The starting design was a 73-residue helical minibinder that laid its first two helices against a DUF7344 domain-containing protein from Haladaptatus. The interfaces described here were predicted and the binding changes were judged by a computational model, so nothing was measured.

Target sequence: MDCEPTNTSQRADSSPSPNLSLDTIFDTLSHSYRRLILSYLSQTENDLATIDDLVTVISKHESETETRMQCTQDDTVRVALQHNHLPKLDDAGVIEFDTRSETIRYWSHPKMEKYLSIIET

Starting binder sequence: SNEEEEEDQIYRILRRILDKQFEEALRKGEDGIKELRSLIKFMKKVEKFLENASEEVKEDLRRRMERYERILQ

Folding the sequences together gives this model.
């Protein structure tokens, strides 16, 4: 019995970690809120944001296209982020969302940013 | 080609996603009109991105966009 640390497996080689699948990328980019979130996060210096930052970004964009969605919109946006969009981005590995501190850490992926850039041009 | 196969695959993924979102927005009636317009804009951006897709895919995308725009008139 020559090895204990399960050998092998590891040769899985240190090739680059797997990229996000195209399905995940385009499912992520198919909703405008998620595109706004990723565009904002990609511009931050520290790859960090709070949910309040994201609510502000989305609400501002909504008011620029609608003139009367105000405080109700903020609550609606926050709920959608907390229960749908942030969990979805977290499951995809694009962010880490700490529900306790309500902070978001961004994890950039070159293909995601490439397609986001093309879509948002 | 390599790019053609990749872009055809992207379209099939997008078609599935967009069909769901379009049907959901239609069910909302007037409340979904803004969402429908947003989907049309997104499809136009996708069309420019899929320049290297097969002609079958490009034609399907074009017909689908025309159908959606007609519904919004």
């Amino acid at each position: 019995m020559d090895c204990e640390p399960t050998n092998t497996s590891q040769r899985a080689d240190s090739s680059p970690s797997p990229n996000l699948s195209l399905d995940t990328i385009f499912d992520t980019l198919s909703h405008s809120y998620r595109r706004l979130i990723l565009s904002y996060l990609s511009q931050t210096e520290n790859d960090l944001a709070t949910i309040d930052d994201l609510v502000t970004v989305i609400s501002k964009h909504e008011s620029e296209t609608e003139t009367r969605m105000q405080c109700t919109q903020d609550d609606t946006v926050r709920v959608a982020l907390q229960h749908n969009h942030l969990p979805k981005l977290d499951d995809a590995g694009v962010i880490e969302f700490d529900t306790r501190s309500e902070t978001i850490r961004y994890w950039s992926h070159p293909k995601m940013e490439k397609y986001l850039s093309i879509i948002e041009t | 080609s390599n790019e053609e196969e990749e872009e055809d695959q992207i379209y099939r993924i997008l078609r599935r996603i967009l069909d769901k979102q379009f049907e959901e927005a239609l069910r909302k009636g007037e409340d979904g009109i803004k969402e429908l317009r947003s989907l049309i804009k997104f499809m136009k951006k996708v069309e420019k991105f899929l320049e290297n897709a097969s002609e079958e895919v490009k034609e399907d995308l074009r017909r689908r966009m025309e159908r959606y725009e007609r519904i919004l008139q």

On the binder's first helix, Ile10, Leu14 and Ile17 gathered around target Phe26, while Ile13 lay against target Leu22 and Asp23. Polar contacts bordered this hydrophobic stripe: binder Glu6 and Gln21 hydrogen-bonded to target Tyr115 and Ser30, respectively, and binder Arg16 formed a salt bridge with target Asp23. From the binder's second helix, Phe42, Lys45 and Phe49 covered a neighbouring surface that included target Ile118 and Ile119, and binder Lys34 paired with target Glu66. Each mutant was compared with its parent, the best design up to that point, and every change was made in the binder.

The first mutant, K45I, was predicted to be strongly deleterious. Lys45 had rested against target Ile119, and with isoleucine there the model could not place the binder reliably. A hydrophobic neighbour might seem to invite isoleucine, but lysine offers a flexible hydrocarbon stem with a charged tip, which a short, branched side chain may have been unable to imitate.

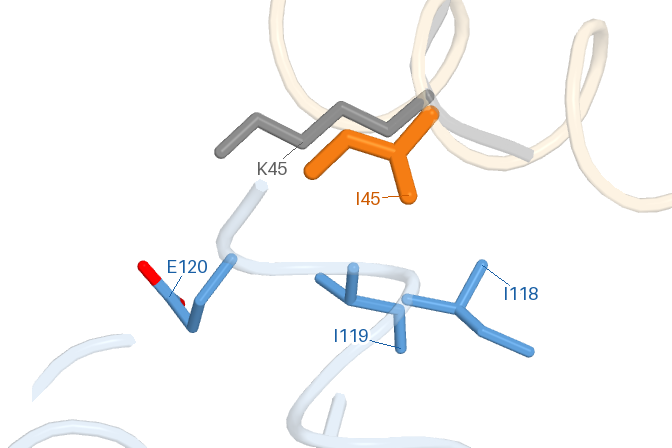
K45I laid onto the parent's pose near target Ile118, Ile119 and Glu120, with the old side chain in gray, the new one in orange and target residues in blue. Each close-up shows one of several predicted models, with close polar atoms joined by dashes; only those that persist from model to model count as bonds in the text.

I10L was far less likely to bind, by the model. The parent's Ile10 nestled against target Phe26 and Tyr115, whereas the mutant had no dependable binding arrangement. Leucine is the same size but branches farther from the backbone, so the fit against these rings probably depended on shape.

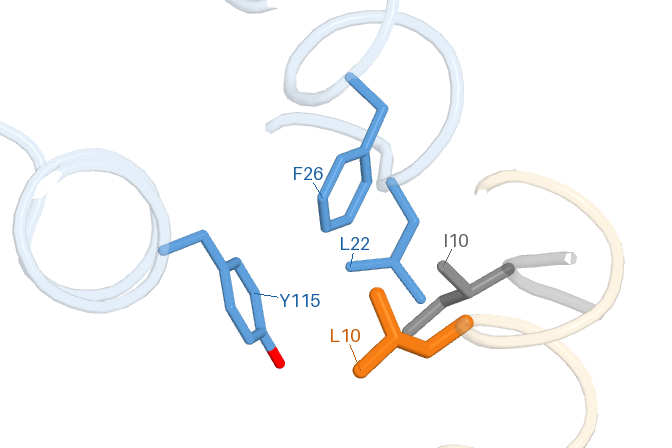
I10L beside target Leu22, Phe26 and Tyr115.

With I17V, the design was expected to be a much weaker binder. Ile17 had touched target Phe26 and Asp27, and removing a single carbon left the docking uncertain. Valine may simply have been too short to fill the space.

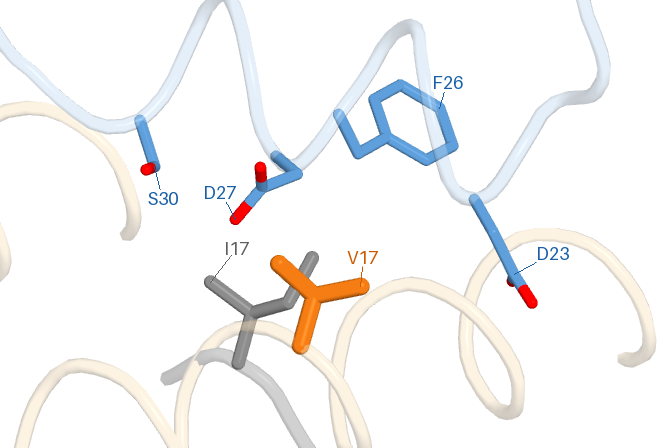
I17V with target Asp23, Phe26, Asp27 and Ser30.

I10V was far inferior by the score. Valine kept isoleucine's branching near the backbone but had less reach toward target Phe26 and Tyr115, and no convincing complex emerged. Together with the leucine mutant, this suggested that position 10 needed both the volume and the shape of isoleucine.

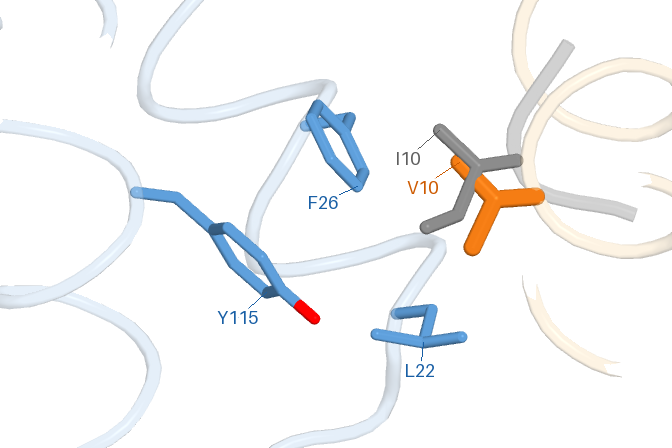
I10V beside target Leu22, Phe26 and Tyr115.

The model rated F42I much less likely to bind. Phe42 had spread across target Ser30, Arg35 and Ile119, and the binder's position became unclear without it. A broad ring can lie against polar and nonpolar groups alike, and isoleucine plausibly could not span the same surface.

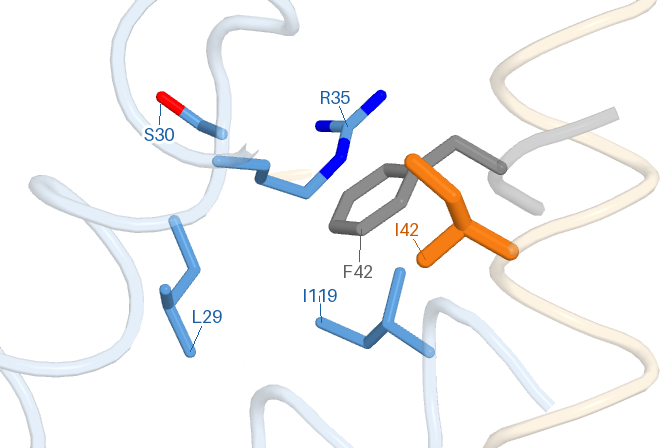
F42I among target Leu29, Ser30, Arg35 and Ile119.

L18H was predicted to be beneficial, and this mutant became the parent. Neither leucine nor histidine at this first-helix position kept a consistent contact with the target. Elsewhere, binder Gln9 and Phe49 picked up target Leu22 and Ile119, respectively, and binder Lys48 hydrogen-bonded to the backbone of target Thr121, while binder Gln21 lost its bond to target Ser30. The more polar histidine may have acted indirectly, by altering how the helices settled.

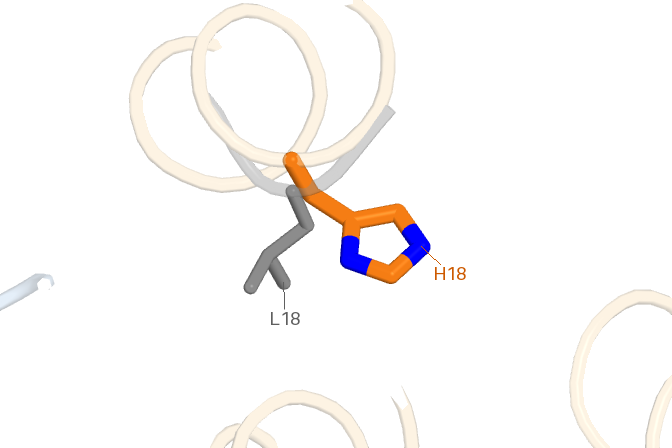
L18H, with no target residue near enough to draw.

The double mutant K34Q/K48H was expected to be a far weaker binder than this new parent. Lys34 had by then only grazed target Thr67, while Lys48 had leaned on target Ile118 and bonded to the Thr121 backbone. Neither replacement held on to the target. Binder Lys45 gained packing and a backbone hydrogen bond at target Ile119, which binder Phe49 stopped touching. Losing the reach of Lys48 was a plausible cause, but the two changes were not separated.

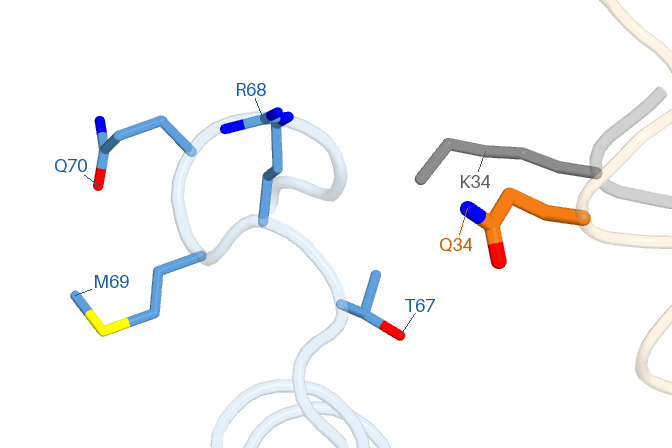
K34Q near target Thr67, Arg68, Met69 and Gln70.

S38D was inferior by the score. Neither serine nor aspartate at this second-helix position steadily engaged the target, so the contacts did not explain the result.

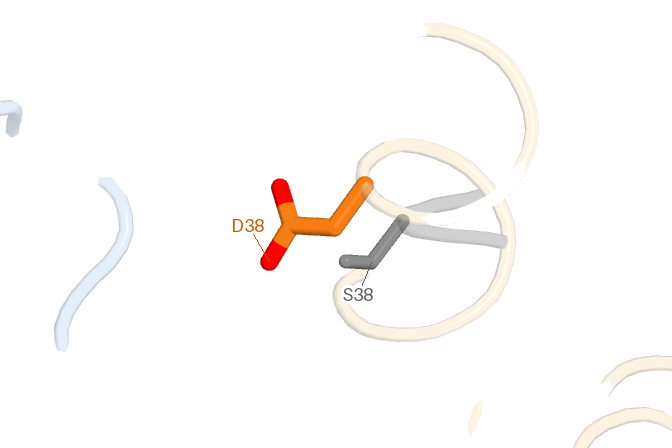
S38D, with no target residue within drawing range.

For K48I, the prediction was strongly deleterious. Isoleucine still lay against target Ile118, but its side chain could not donate a hydrogen bond to the backbone of target Thr121. Hydrophobic contact alone was apparently not enough here.

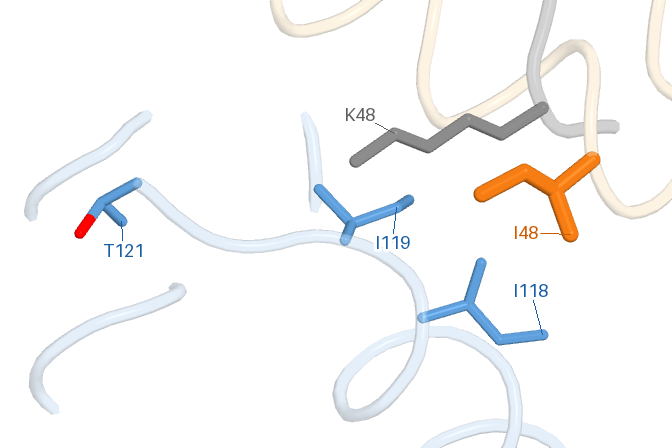
K48I beside target Ile118, Ile119 and Thr121.

I17P made binding much less likely, according to the model. In this parent Ile17 sat against target Asp27, and the proline mutant could not be docked with any certainty. Proline lacks the backbone NH that a helix uses for hydrogen bonding, so it may have distorted the first helix as well as removing a contact.

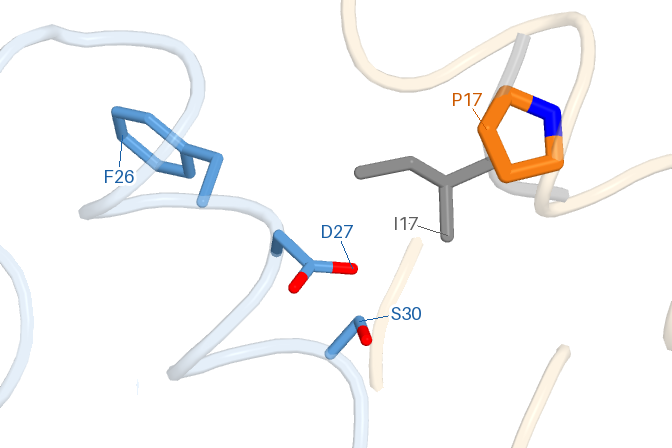
I17P with target Phe26, Asp27 and Ser30.

D8E/R15K was expected to give a weaker binder. Both changes preserved charge, and neither position had a lasting target contact before or after. Binder Ile17 switched from target Asp27 to Phe26, and binder Phe42 from target Arg35 to Leu29. Binder Gln21 regained target Ser30, but binder Lys48 lost its bond to target Thr121. That loss may have contributed, although neither change could be singled out.

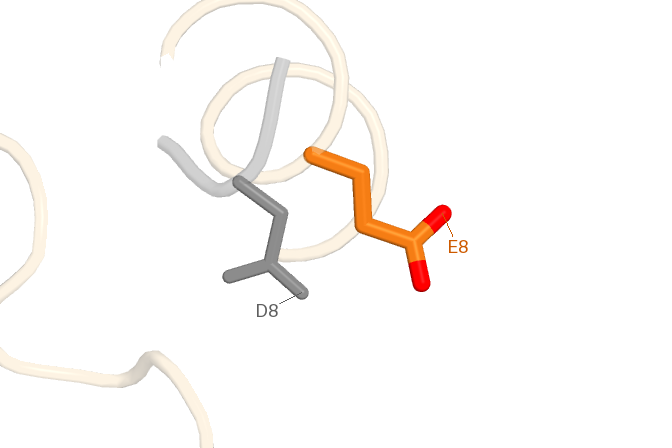
D8E, with no target residue close enough to show.

K48R was predicted to be about neutral, and the parent kept its lysine. Arginine stayed against target Ile118 and hydrogen-bonded to target Thr121 and the backbones of Ile118 and Ile119. Set beside histidine and isoleucine, it suggested that a long, positively charged hydrogen-bond donor suited this spot, with no evident reward for extra bonds.

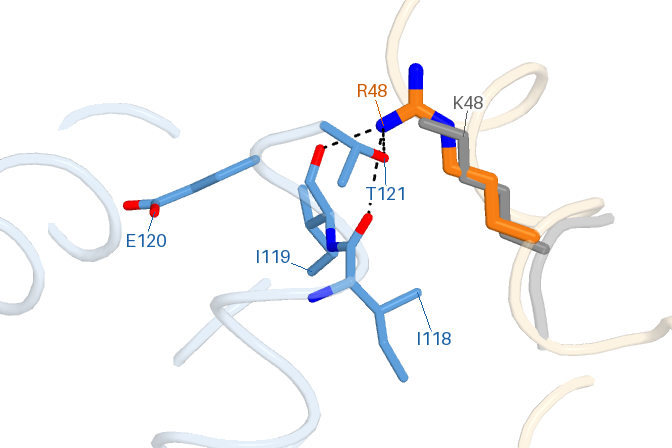
K48R near target Ile118, Ile119, Glu120 and Thr121.

F49V was superior by the score and was carried forward alongside L18H. Valine touched the same target residues as phenylalanine had: Phe26, Tyr115, Ile118 and Ile119. Meanwhile, binder Gln21 recovered its hydrogen bond to target Ser30, and binder Phe42 and Lys45 came against target Leu29 and Ile119, respectively. The smaller side chain may have let the surrounding surfaces sit closer together.

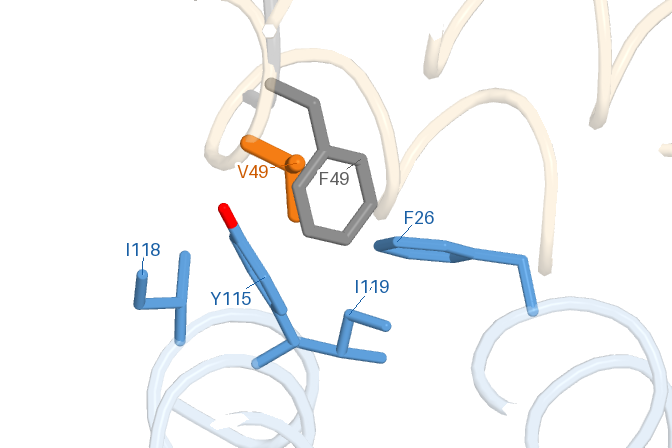
F49V among target Phe26, Tyr115, Ile118 and Ile119.

E47L/L61F was more likely to bind, by the model, and both changes joined the parent. Position 47 on the second helix and position 61 on the third had no regular target contact in either design. Binder Lys45 lost an unfavorable approach to the positive charge of target Arg35, but also a salt bridge with target Glu120, and binder Val49 lost touch with target Phe26. The new side chains could have adjusted the binder's own packing, but the contacts offered no clear explanation, and neither change was tested alone.

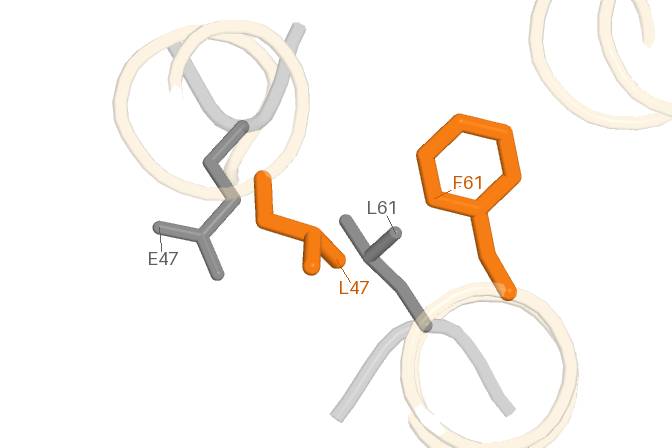
E47L/L61F, with no target residue near enough to draw.

I17A/S38D was predicted to be highly deleterious. Ile17 had been lying against target Phe26 and Asp27, and Ser38 had just brushed target Ser32; the mutant yielded no trustworthy complex. Alanine's lack of bulk would fit the valine result, but S38D had also scored poorly on an earlier parent, so both may have contributed.

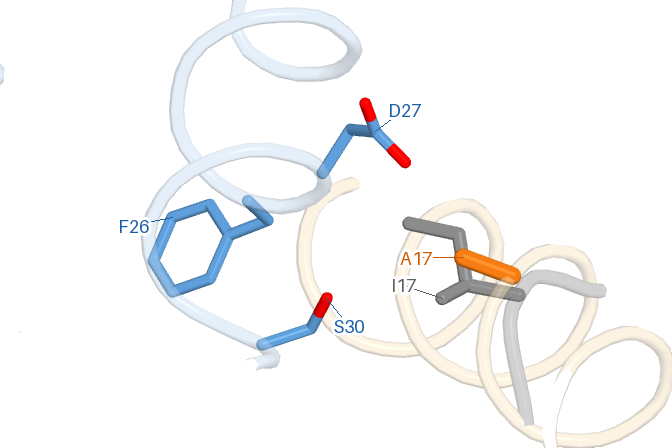
I17A laid onto the parent's pose, with target Phe26, Asp27 and Ser30.

I17P, made this time on the updated parent, was far inferior by the score. Proline gave up the contacts with target Phe26 and Asp27, the binder shifted, and its Arg16 lost the salt bridge to target Asp23. New contacts from binder Lys48 to the target Thr121 backbone, and from binder Val49 to target Phe26 and Tyr115, did not compensate. This again fitted a disturbed first helix.

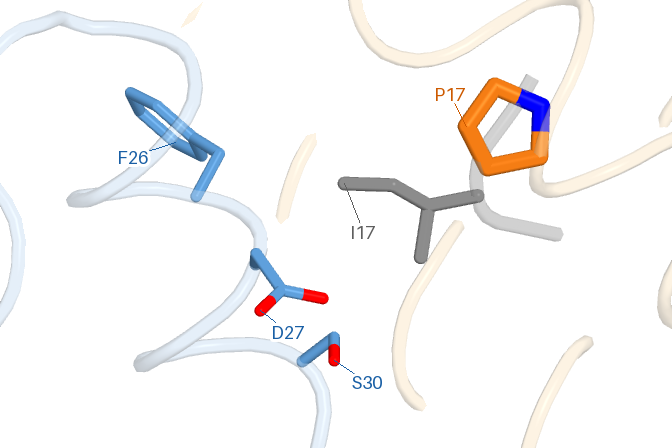
I17P beside target Phe26, Asp27 and Ser30.

A much weaker binder was expected from I17Y. Tyrosine kept the contact with target Asp27 but lost the one with Phe26. Its large, flat ring probably could not occupy the space that isoleucine had filled.

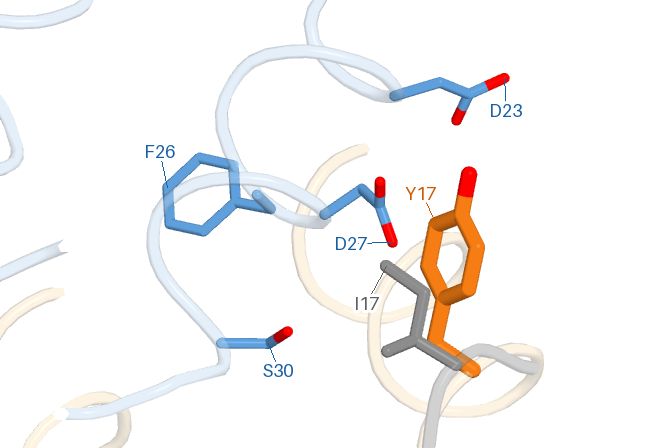
I17Y with target Asp23, Phe26, Asp27 and Ser30.

K34H was about as likely to bind as the parent, by the model, and was not kept. The salt bridge from Lys34 to target Glu62 gave way to glancing contacts with target Glu66 and Arg68. This lysine had already switched partners between designs, suggesting that its ion pairs contributed little.

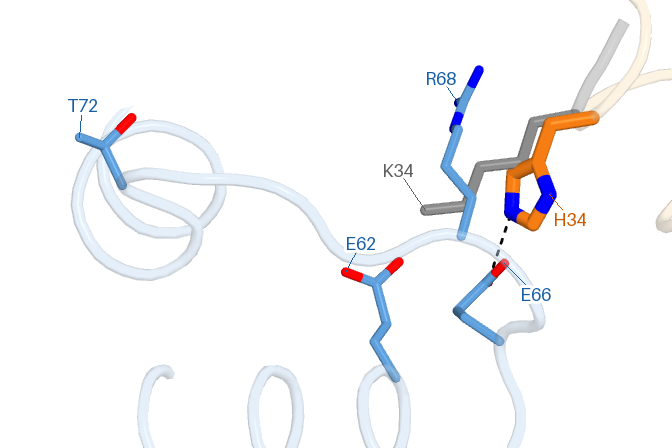
K34H near target Glu62, Glu66, Arg68 and Thr72.

I17S was predicted to be severely deleterious. In place of isoleucine's packing against target Phe26 and Asp27, serine only skimmed target Ser30. A small polar side chain presumably left that part of the target poorly covered.

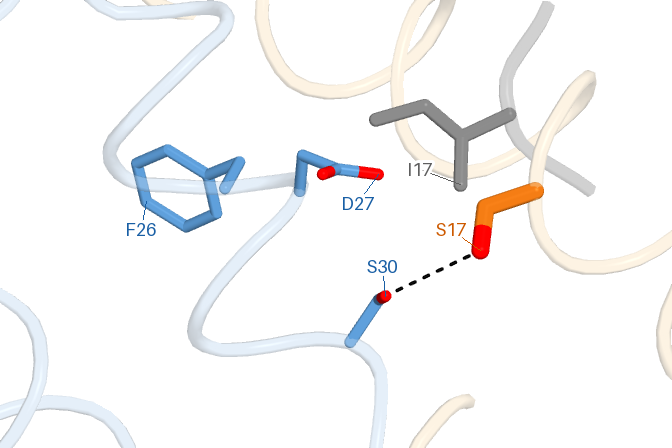
I17S beside target Phe26, Asp27 and Ser30.

The best design overall carried L18H/E47L/F49V/L61F and was expected to be a much stronger binder than the starting design, with a confidently predicted interface.

Final binder sequence: SNEEEEEDQIYRILRRIHDKQFEEALRKGEDGIKELRSLIKFMKKVLKVLENASEEVKEDFRRRMERYERILQ

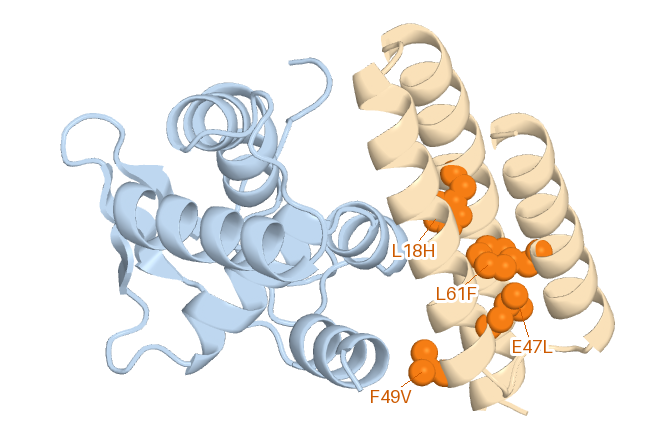
The whole final complex, with the target in pale blue, the binder in pale orange and the side chains that differ from the start as orange spheres.

Against this target, the predictions favored a closely fitted hydrophobic stripe over target Leu22, Phe26 and Tyr115. Binder positions 10 and 17 preferred isoleucine to everything tried, even its closest relatives. Binder Ile13 and Leu14 completed the stripe, and Glu6, Arg16 and Gln21 made polar contacts around it, though none of these was varied. On the second helix, the model preferred an aromatic ring at position 42, across target Leu29, Ser30, Arg35 and Ile119, and compact valine at position 49, beside target Ile118.

Near the target's C-terminus, the predictions favored long, positively charged side chains: lysine at binder position 45, and lysine or arginine at 48, although in the final complex it was Lys45 that bonded to the target Thr121 backbone. Position 34 tolerated histidine, and away from the interface the model favored His18 and the pairing of Leu47 with Phe61. The changes to avoid, by these predictions, were reshaping either of the two key isoleucines, putting proline at 17, placing isoleucine at 42, 45 or 48, and introducing aspartate at 38.